# Substitutions in a nanobody modelled against a winged helix-turn-helix protein

Target, a winged helix-turn-helix domain-containing protein from the TACK group (possibly a single domain of it): MNLDEYSKEQLWKMLVDAVHGSFMYASHKAYVRDSILPSQPEVSALELAERLSIPIAEGIVILEELAEAKKAQAAQPK

Starting binder, a 122-residue nanobody (VHH): QVQLVESGGGSVQPGGSLRLSCVVSGYTDILLGVGWFRQVPGKGLEWVSGIEVEEGITYYADSVKGRFTISQDNAKNTVYLQMNSLKPEDTAMYYCAALFLNPITRELSGYWGKGTQVTVSS

Co-folded model of the target and the binder:
Amino acid sequence: MNLDEYSKEQLWKMLVDAVHGSFMYASHKAYVRDSILPSQPEVSALELAERLSIPIAEGIVILEELAEAKKAQAAQPK
Amino acid sequence: QVQLVESGGGSVQPGGSLRLSCVVSGYTDILLGVGWFRQVPGKGLEWVSGIEVEEGITYYADSVKGRFTISQDNAKNTVYLQMNSLKPEDTAMYYCAALFLNPITRELSGYWGKGTQVTVSS
């Protein structure tokens, strides 16, 4: 891992830890998954931050984790 | 063009204190966080401390907890690292690094400074 990759990885982990430390994180994520994404699948992290009064970093982490979860479901064979 | 400029390094005796500064300028993307890293010659880069800038949440490596304090001055786009109770093992080149979000592409990008030397010896 080069220096740029290391510093980005450590700073990203810091942001994820900050976001997961919020008591409301699970509730905000569920609301985005169930109430926002179905009608606005292209919603931005900035729009989420404004609508939910949450940090921009929380909006980013919510969208990233929900996209990863959807990708994992799509990989399930039928 | 994004610039990160560290300052405040120097030589101190064990038990001494230093305050590092990191001035972040020239950005148009959204600044999410700033971290301090250090490197001893011939060794890998070690994360020291970080701050999430929107909420002001701070984090520390176990080796510096209770001795170092990270803080920010939003009006001056500056992040500080107050280093107290310095030990010889804190001797290193100290770098600040910043993480940015492009709000359109949602890409994350990182930048880091050229470093400031901290030397702790008797």

The site was largely helical and nonpolar. The binder's framework, CDR2 and CDR3 lay along target residues L3 to A18, while its three CDRs also reached a second patch around target L46, P55, I56 and I60. Numbering is sequential along each chain and follows no antibody scheme.

All structures and binding effects were computed rather than measured, and may be mistaken. Each variant was built on, and compared with, the best design up to that point, called the parent sequence. Substitutions always refer to the binder.

## L101K/G110N

In CDR3, L101 rested against target I60, while G110 had no persistent contact. Predicted affinity was compromised by L101K/G110N, and the pair was dropped. No reliable binding pose emerged. A charged lysine would be a poor partner for isoleucine, although its effect was not separated from that of the asparagine.

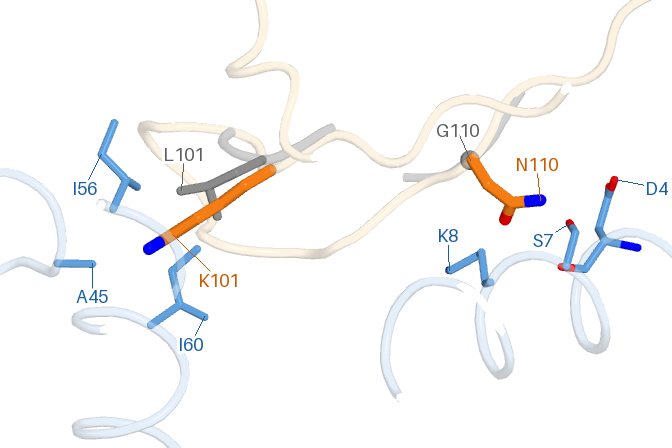
L101K/G110N laid onto the parent's pose near target K8, I56 and I60, with old side chains in gray, new ones in orange and target residues in blue. These views use one predicted model apiece and draw its polar contacts as dashes; the text counts only contacts that most of the models share.

## L32T/L99F

L32 in CDR1 bridged target L15 and I60, and L99 in CDR3 lay against target K8 and L11. The two substitutions were predicted to disfavor binding and were not kept. The complex could not be modelled with confidence. Threonine offers less nonpolar surface than leucine and phenylalanine needs more room, so either could have disturbed the fit.

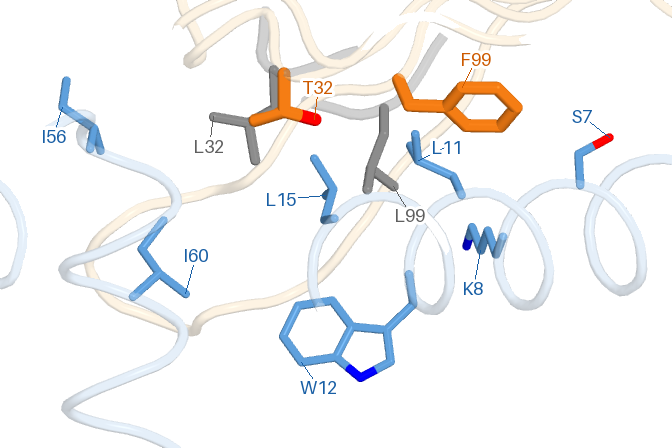
L32T/L99F with target K8, L11, L15 and I60.

## G33L

G33 in CDR1 only grazed target M14. With G33L in place, the binder appeared to match the parent sequence in predicted binding, and glycine was retained. The leucine nestled against target M14 and L15, and binder W47 shifted from target Q10 to M14. However, binder E52 lost target L15, and the backbone of binder L108 lost a hydrogen bond to target K8. Gains and losses may have cancelled.

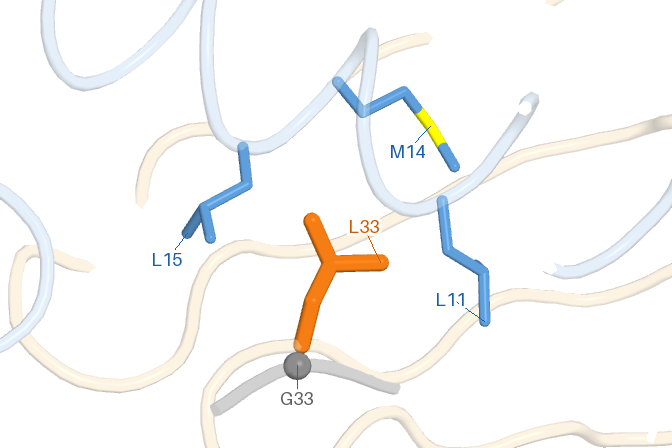
G33L with target L11, M14 and L15.

## V34F/L99A

V34 in CDR1 lightly touched target L11, which L99 contacted along with target K8. Computed affinity fell with V34F/L99A, so the parent sequence stood. The variant had no dependable pose. Alanine may have left a gap beside target L11, or phenylalanine may have crowded its surroundings.

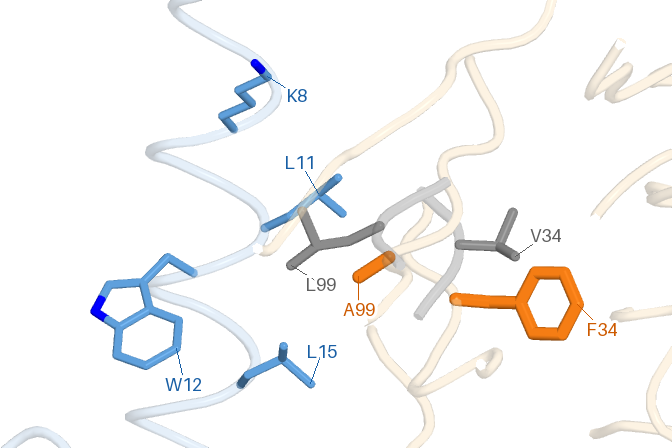
V34F/L99A with target K8, L11, W12 and L15.

## G35D

G35 in CDR1 made marginal contact with target L11. G35D was predicted to disfavor binding and was discarded. The binder could no longer be placed confidently. This position probably has little room for a side chain, and burying a charge beside a leucine would be costly.

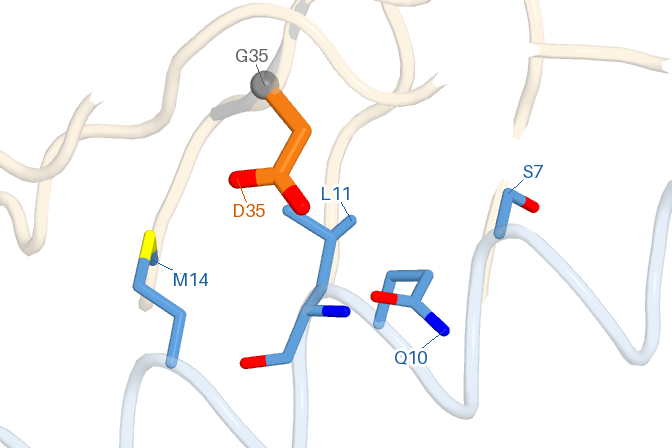
G35D laid onto the parent's pose near target Q10, L11 and M14.

## L99Y

L99, the CDR3 contact for target K8 and L11, was here replaced alone. With tyrosine in place, the binder was expected to underperform the parent sequence, and leucine stayed. No convincing complex was obtained. Together with the phenylalanine and alanine variants, both of which carried a second substitution, this suggested a space suited to a medium-sized aliphatic side chain.

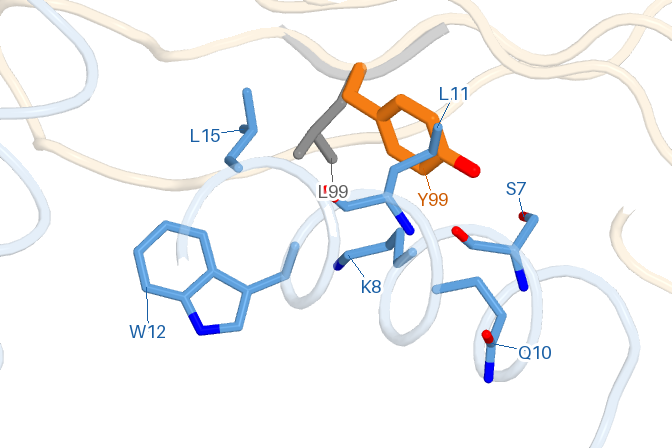
L99Y laid onto the parent's pose near target K8, L11 and W12.

## E54I

E54 in CDR2 lay against target P55 and hydrogen-bonded to the backbone of target I56. Predicted affinity was compromised by E54I, which was not adopted. The pose became uncertain. Isoleucine cannot accept a hydrogen bond through its side chain, so the substitution probably removed a polar anchor that added hydrophobicity could not replace.

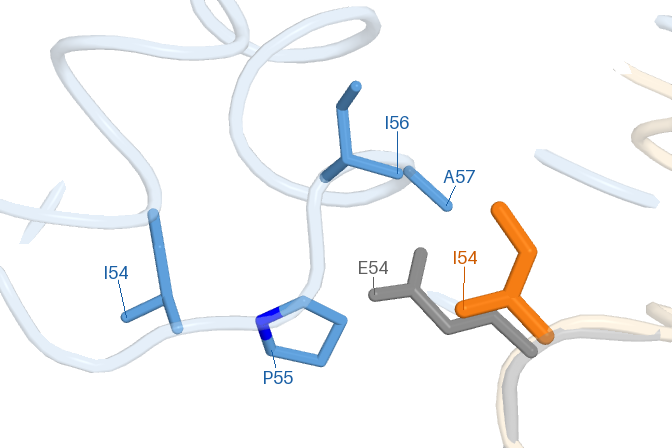
Binder E54I with target P55, I56 and A57.

## I30P/G33Y

In CDR1, I30 contacted target L46 and I56, and G33 skimmed target M14. The combination disfavored binding in the prediction and was set aside. It yielded no trustworthy pose. Proline may have distorted the loop, or tyrosine may have been too large for a position that had accommodated leucine.

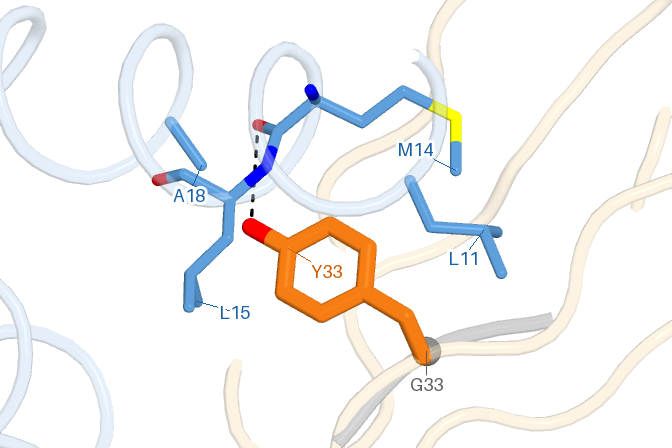
The G33Y substitution with target L11, M14, L15 and A18.

## Y59I/A98D

Y59 in CDR2 covered target M14, D17 and A18 and hydrogen-bonded to the A18 backbone, while A98 in CDR3 brushed target L11. With Y59I/A98D in place, predicted binding fell short of the parent sequence, which was kept. No well-defined complex resulted. Losing the tyrosine's ring and hydroxyl, or placing a charge near target L11, could each account for this.

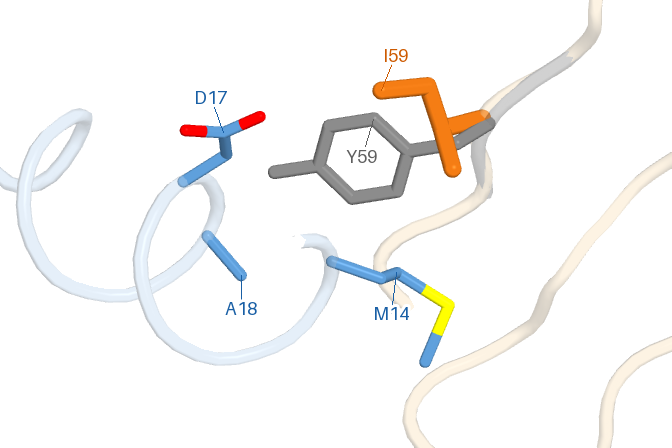
Y59I laid onto the parent's pose near target M14, D17 and A18.

## G35R/I57S

G35 sat at the edge of contact with target L11, and binder I57 in CDR2 leaned on target A18. Computed affinity declined with G35R/I57S, and neither substitution was carried forward. The binder's position was unresolved. Arginine, like aspartate, put bulk and charge at position 35, though the loss of the isoleucine may also have mattered.

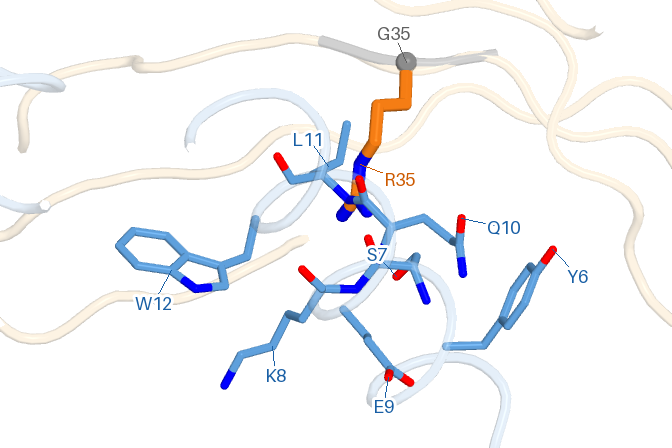
G35R laid onto the parent's pose near target S7, Q10 and L11.

## L32F/R106K

L32 lay between target L15 and I60, and R106 in CDR3 hydrogen-bonded to the backbone of target V43. L32F/R106K was predicted to disfavor binding and was dropped. Modelling gave no reliable arrangement of the two chains. Although both substitutions were conservative, phenylalanine is bulkier than leucine, and lysine lacks arginine's reach and planar set of hydrogen-bond donors.

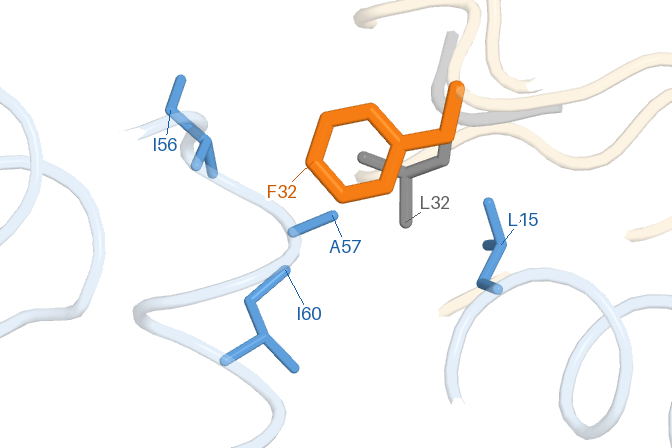
L32F with target L15, I56, A57 and I60.

## I30Y/G35R

I30 touched target L46 and I56, while G35 lay just within reach of target L11. With I30Y/G35R in place, the binder was predicted to underperform the parent sequence, which remained unchanged. A confident pose was again absent. The result was consistent with poor tolerance of charge or bulk at position 35, and left the tyrosine's own effect unknown.

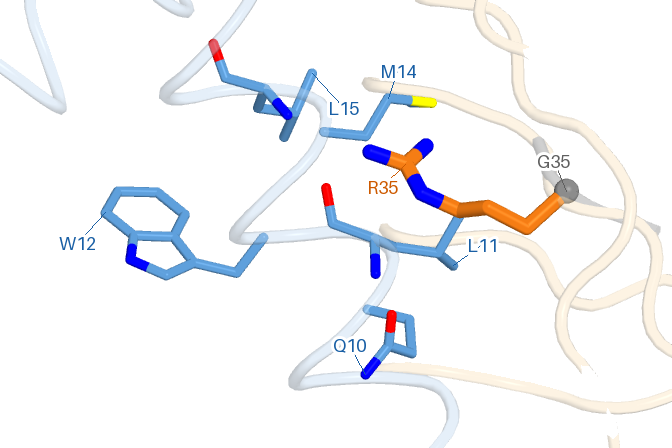
G35R laid onto the parent's pose near target Q10, L11 and M14.

## P103Q

P103 in CDR3 rested on target L46. Predicted affinity was essentially unaltered by P103Q, so proline was retained. Glutamine kept the same contact, and binder E54 and Y59 gained hydrogen bonds to the backbones of target A57 and D17, respectively. These brought no evident benefit, but the contact with target L46 apparently did not require proline.

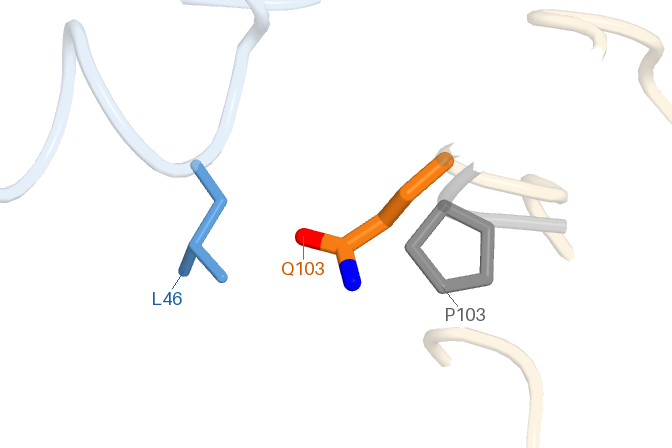
P103Q with target L46.

## E52S

E52 in CDR2 pressed against target L15. E52S was predicted to favor binding, and the variant became the parent sequence. Serine made only glancing contact with target M14, L15 and A18, and binder I30 lost target L46. Added contact therefore did not explain the gain, which more plausibly came from removing a carboxylate from a nonpolar surface.

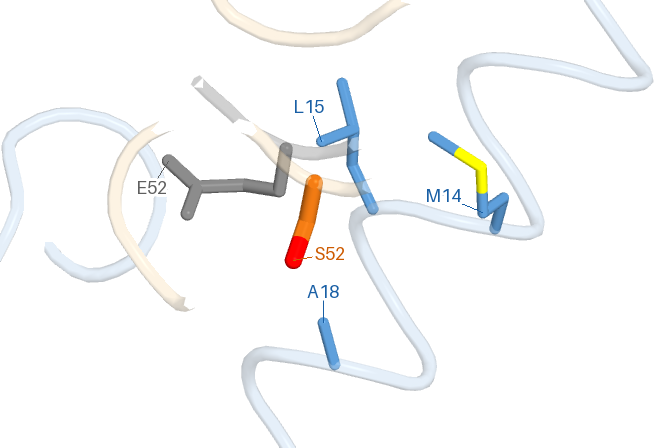
E52S with target M14, L15 and A18.

## L101Y

L101 in CDR3 contacted target I60. With L101Y in place, the binder was predicted to outbind the parent sequence, and the substitution was carried forward. Tyrosine spanned both target I56 and I60. Binder R106 gained a hydrogen bond to the backbone of target E42 and binder Y111 reached target N2, while binder W47 lost target Q10. The ring probably covered the two isoleucines more fully than leucine, and without the charge of the lysine tried earlier.

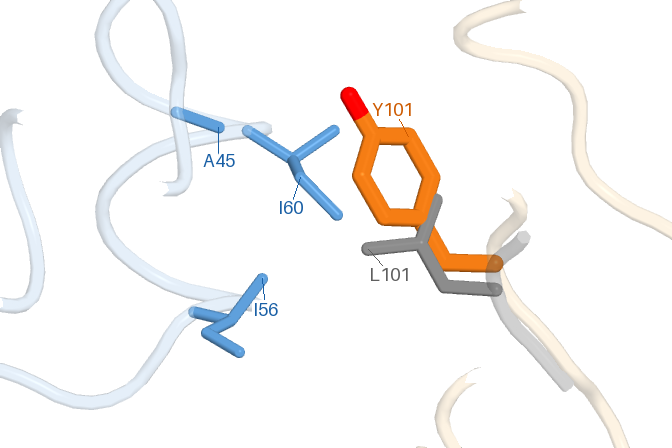
L101Y with target A45, I56 and I60.

## I30R

In this parent sequence, I30 in CDR1 contacted target I56 alone. Computed affinity was about the same with I30R, and isoleucine stayed. Arginine preserved the contact, presumably through its aliphatic stem, with its charge left in solvent.

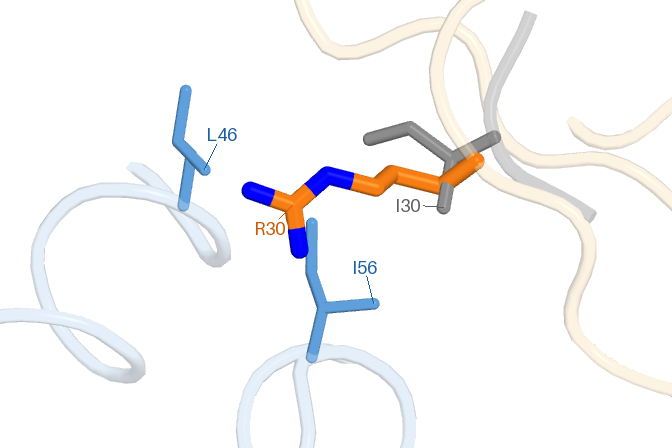
I30R with target L46 and I56.

## V34L/Y111N

V34 in CDR1 grazed target L11 and M14, and Y111 in CDR3 lay against target N2. V34L/Y111N favored binding in the prediction, and both substitutions were kept. Leucine only brushed target L11, and asparagine only brushed target D4. In the framework, binder L45 gained contact with target L3 and binder W112 hydrogen-bonded to target D4. Binder I57, Y59 and A97 lost contacts with target A18, D17 and L3, respectively. The benefit may have come from a reseating of the target's N-terminal end, and could not be assigned to either substitution.

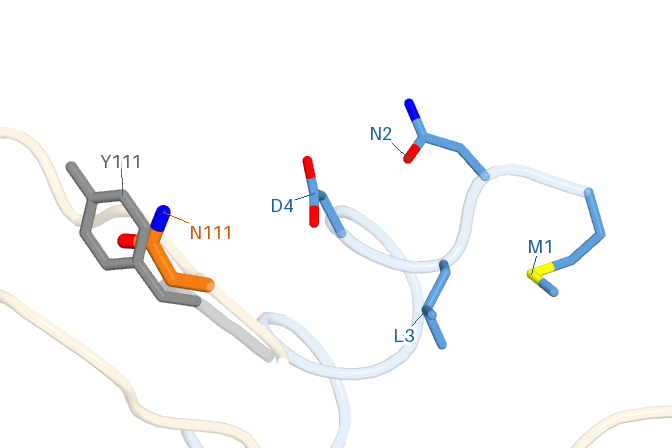
Y111N with target N2, L3 and D4.

## T58A/G110A

T58 in CDR2 had no lasting target contact, and G110 in CDR3 now lightly touched target D4 and K8. With T58A/G110A in place, the binder was expected to outbind the parent sequence, and both were adopted. Binder A110 settled against target K8, A58 remained out of contact, and binder E54 gained a hydrogen bond to the backbone of target A57. A methyl group at 110 may have filled a small gap or stiffened the loop, although an indirect contribution from T58A was not excluded.

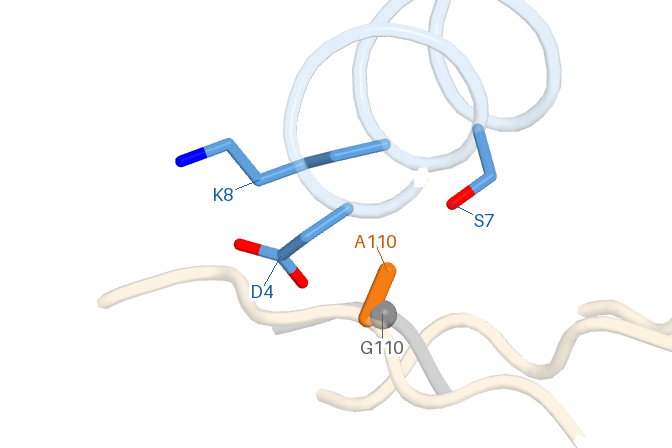
G110A with target D4, S7 and K8.

## The final design

The best design overall carried V34L/E52S/T58A/L101Y/G110A/Y111N. It was predicted to bind far better than the starting design, with a confidently modelled interface.

Final sequence: QVQLVESGGGSVQPGGSLRLSCVVSGYTDILLGLGWFRQVPGKGLEWVSGISVEEGIAYYADSVKGRFTISQDNAKNTVYLQMNSLKPEDTAMYYCAALFYNPITRELSANWGKGTQVTVSS

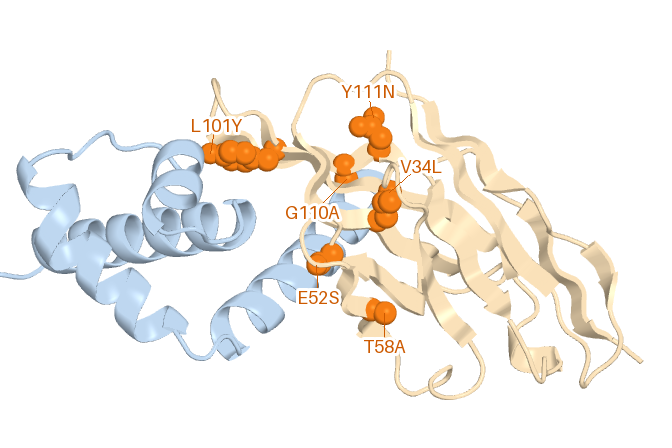
The whole final complex, with the target in pale blue, the binder in pale orange and side chains that differ from the start as orange spheres.

## What the target wants from a binder

The predictions favored a mostly nonpolar surface against the target's N-terminal helical region. Binder F37, L45, W47, Y95 and W112 together covered target L3 to L11, while binder L99 and L108 met target W12 and binder Y59 lay on target M14 and A18. Leucine was preferred to tyrosine at binder position 99, and a small uncharged serine to glutamate at 52. Alanine at 110, beside target K8, and the L34/N111 pair were favored as parts of double substitutions.

At the second patch, the predictions favored an aromatic residue at binder position 101 near target I56 and I60, with binder L32 linking target L15 and I56. Binder E54 supplied an acceptor for the backbone of target I56 and A57, and binder R106 a donor for that of target E42. Binder positions 30, 33 and 103 tolerated arginine, leucine and glutamine, respectively, without predicted gain.

The clearest things to avoid in these models were aspartate in place of binder G35, tyrosine at 99 and loss of the carboxylate at 54. Evidence from paired substitutions also argued, less firmly, against arginine at 35, charge at 98 or 101, and replacement of binder L32 or Y59.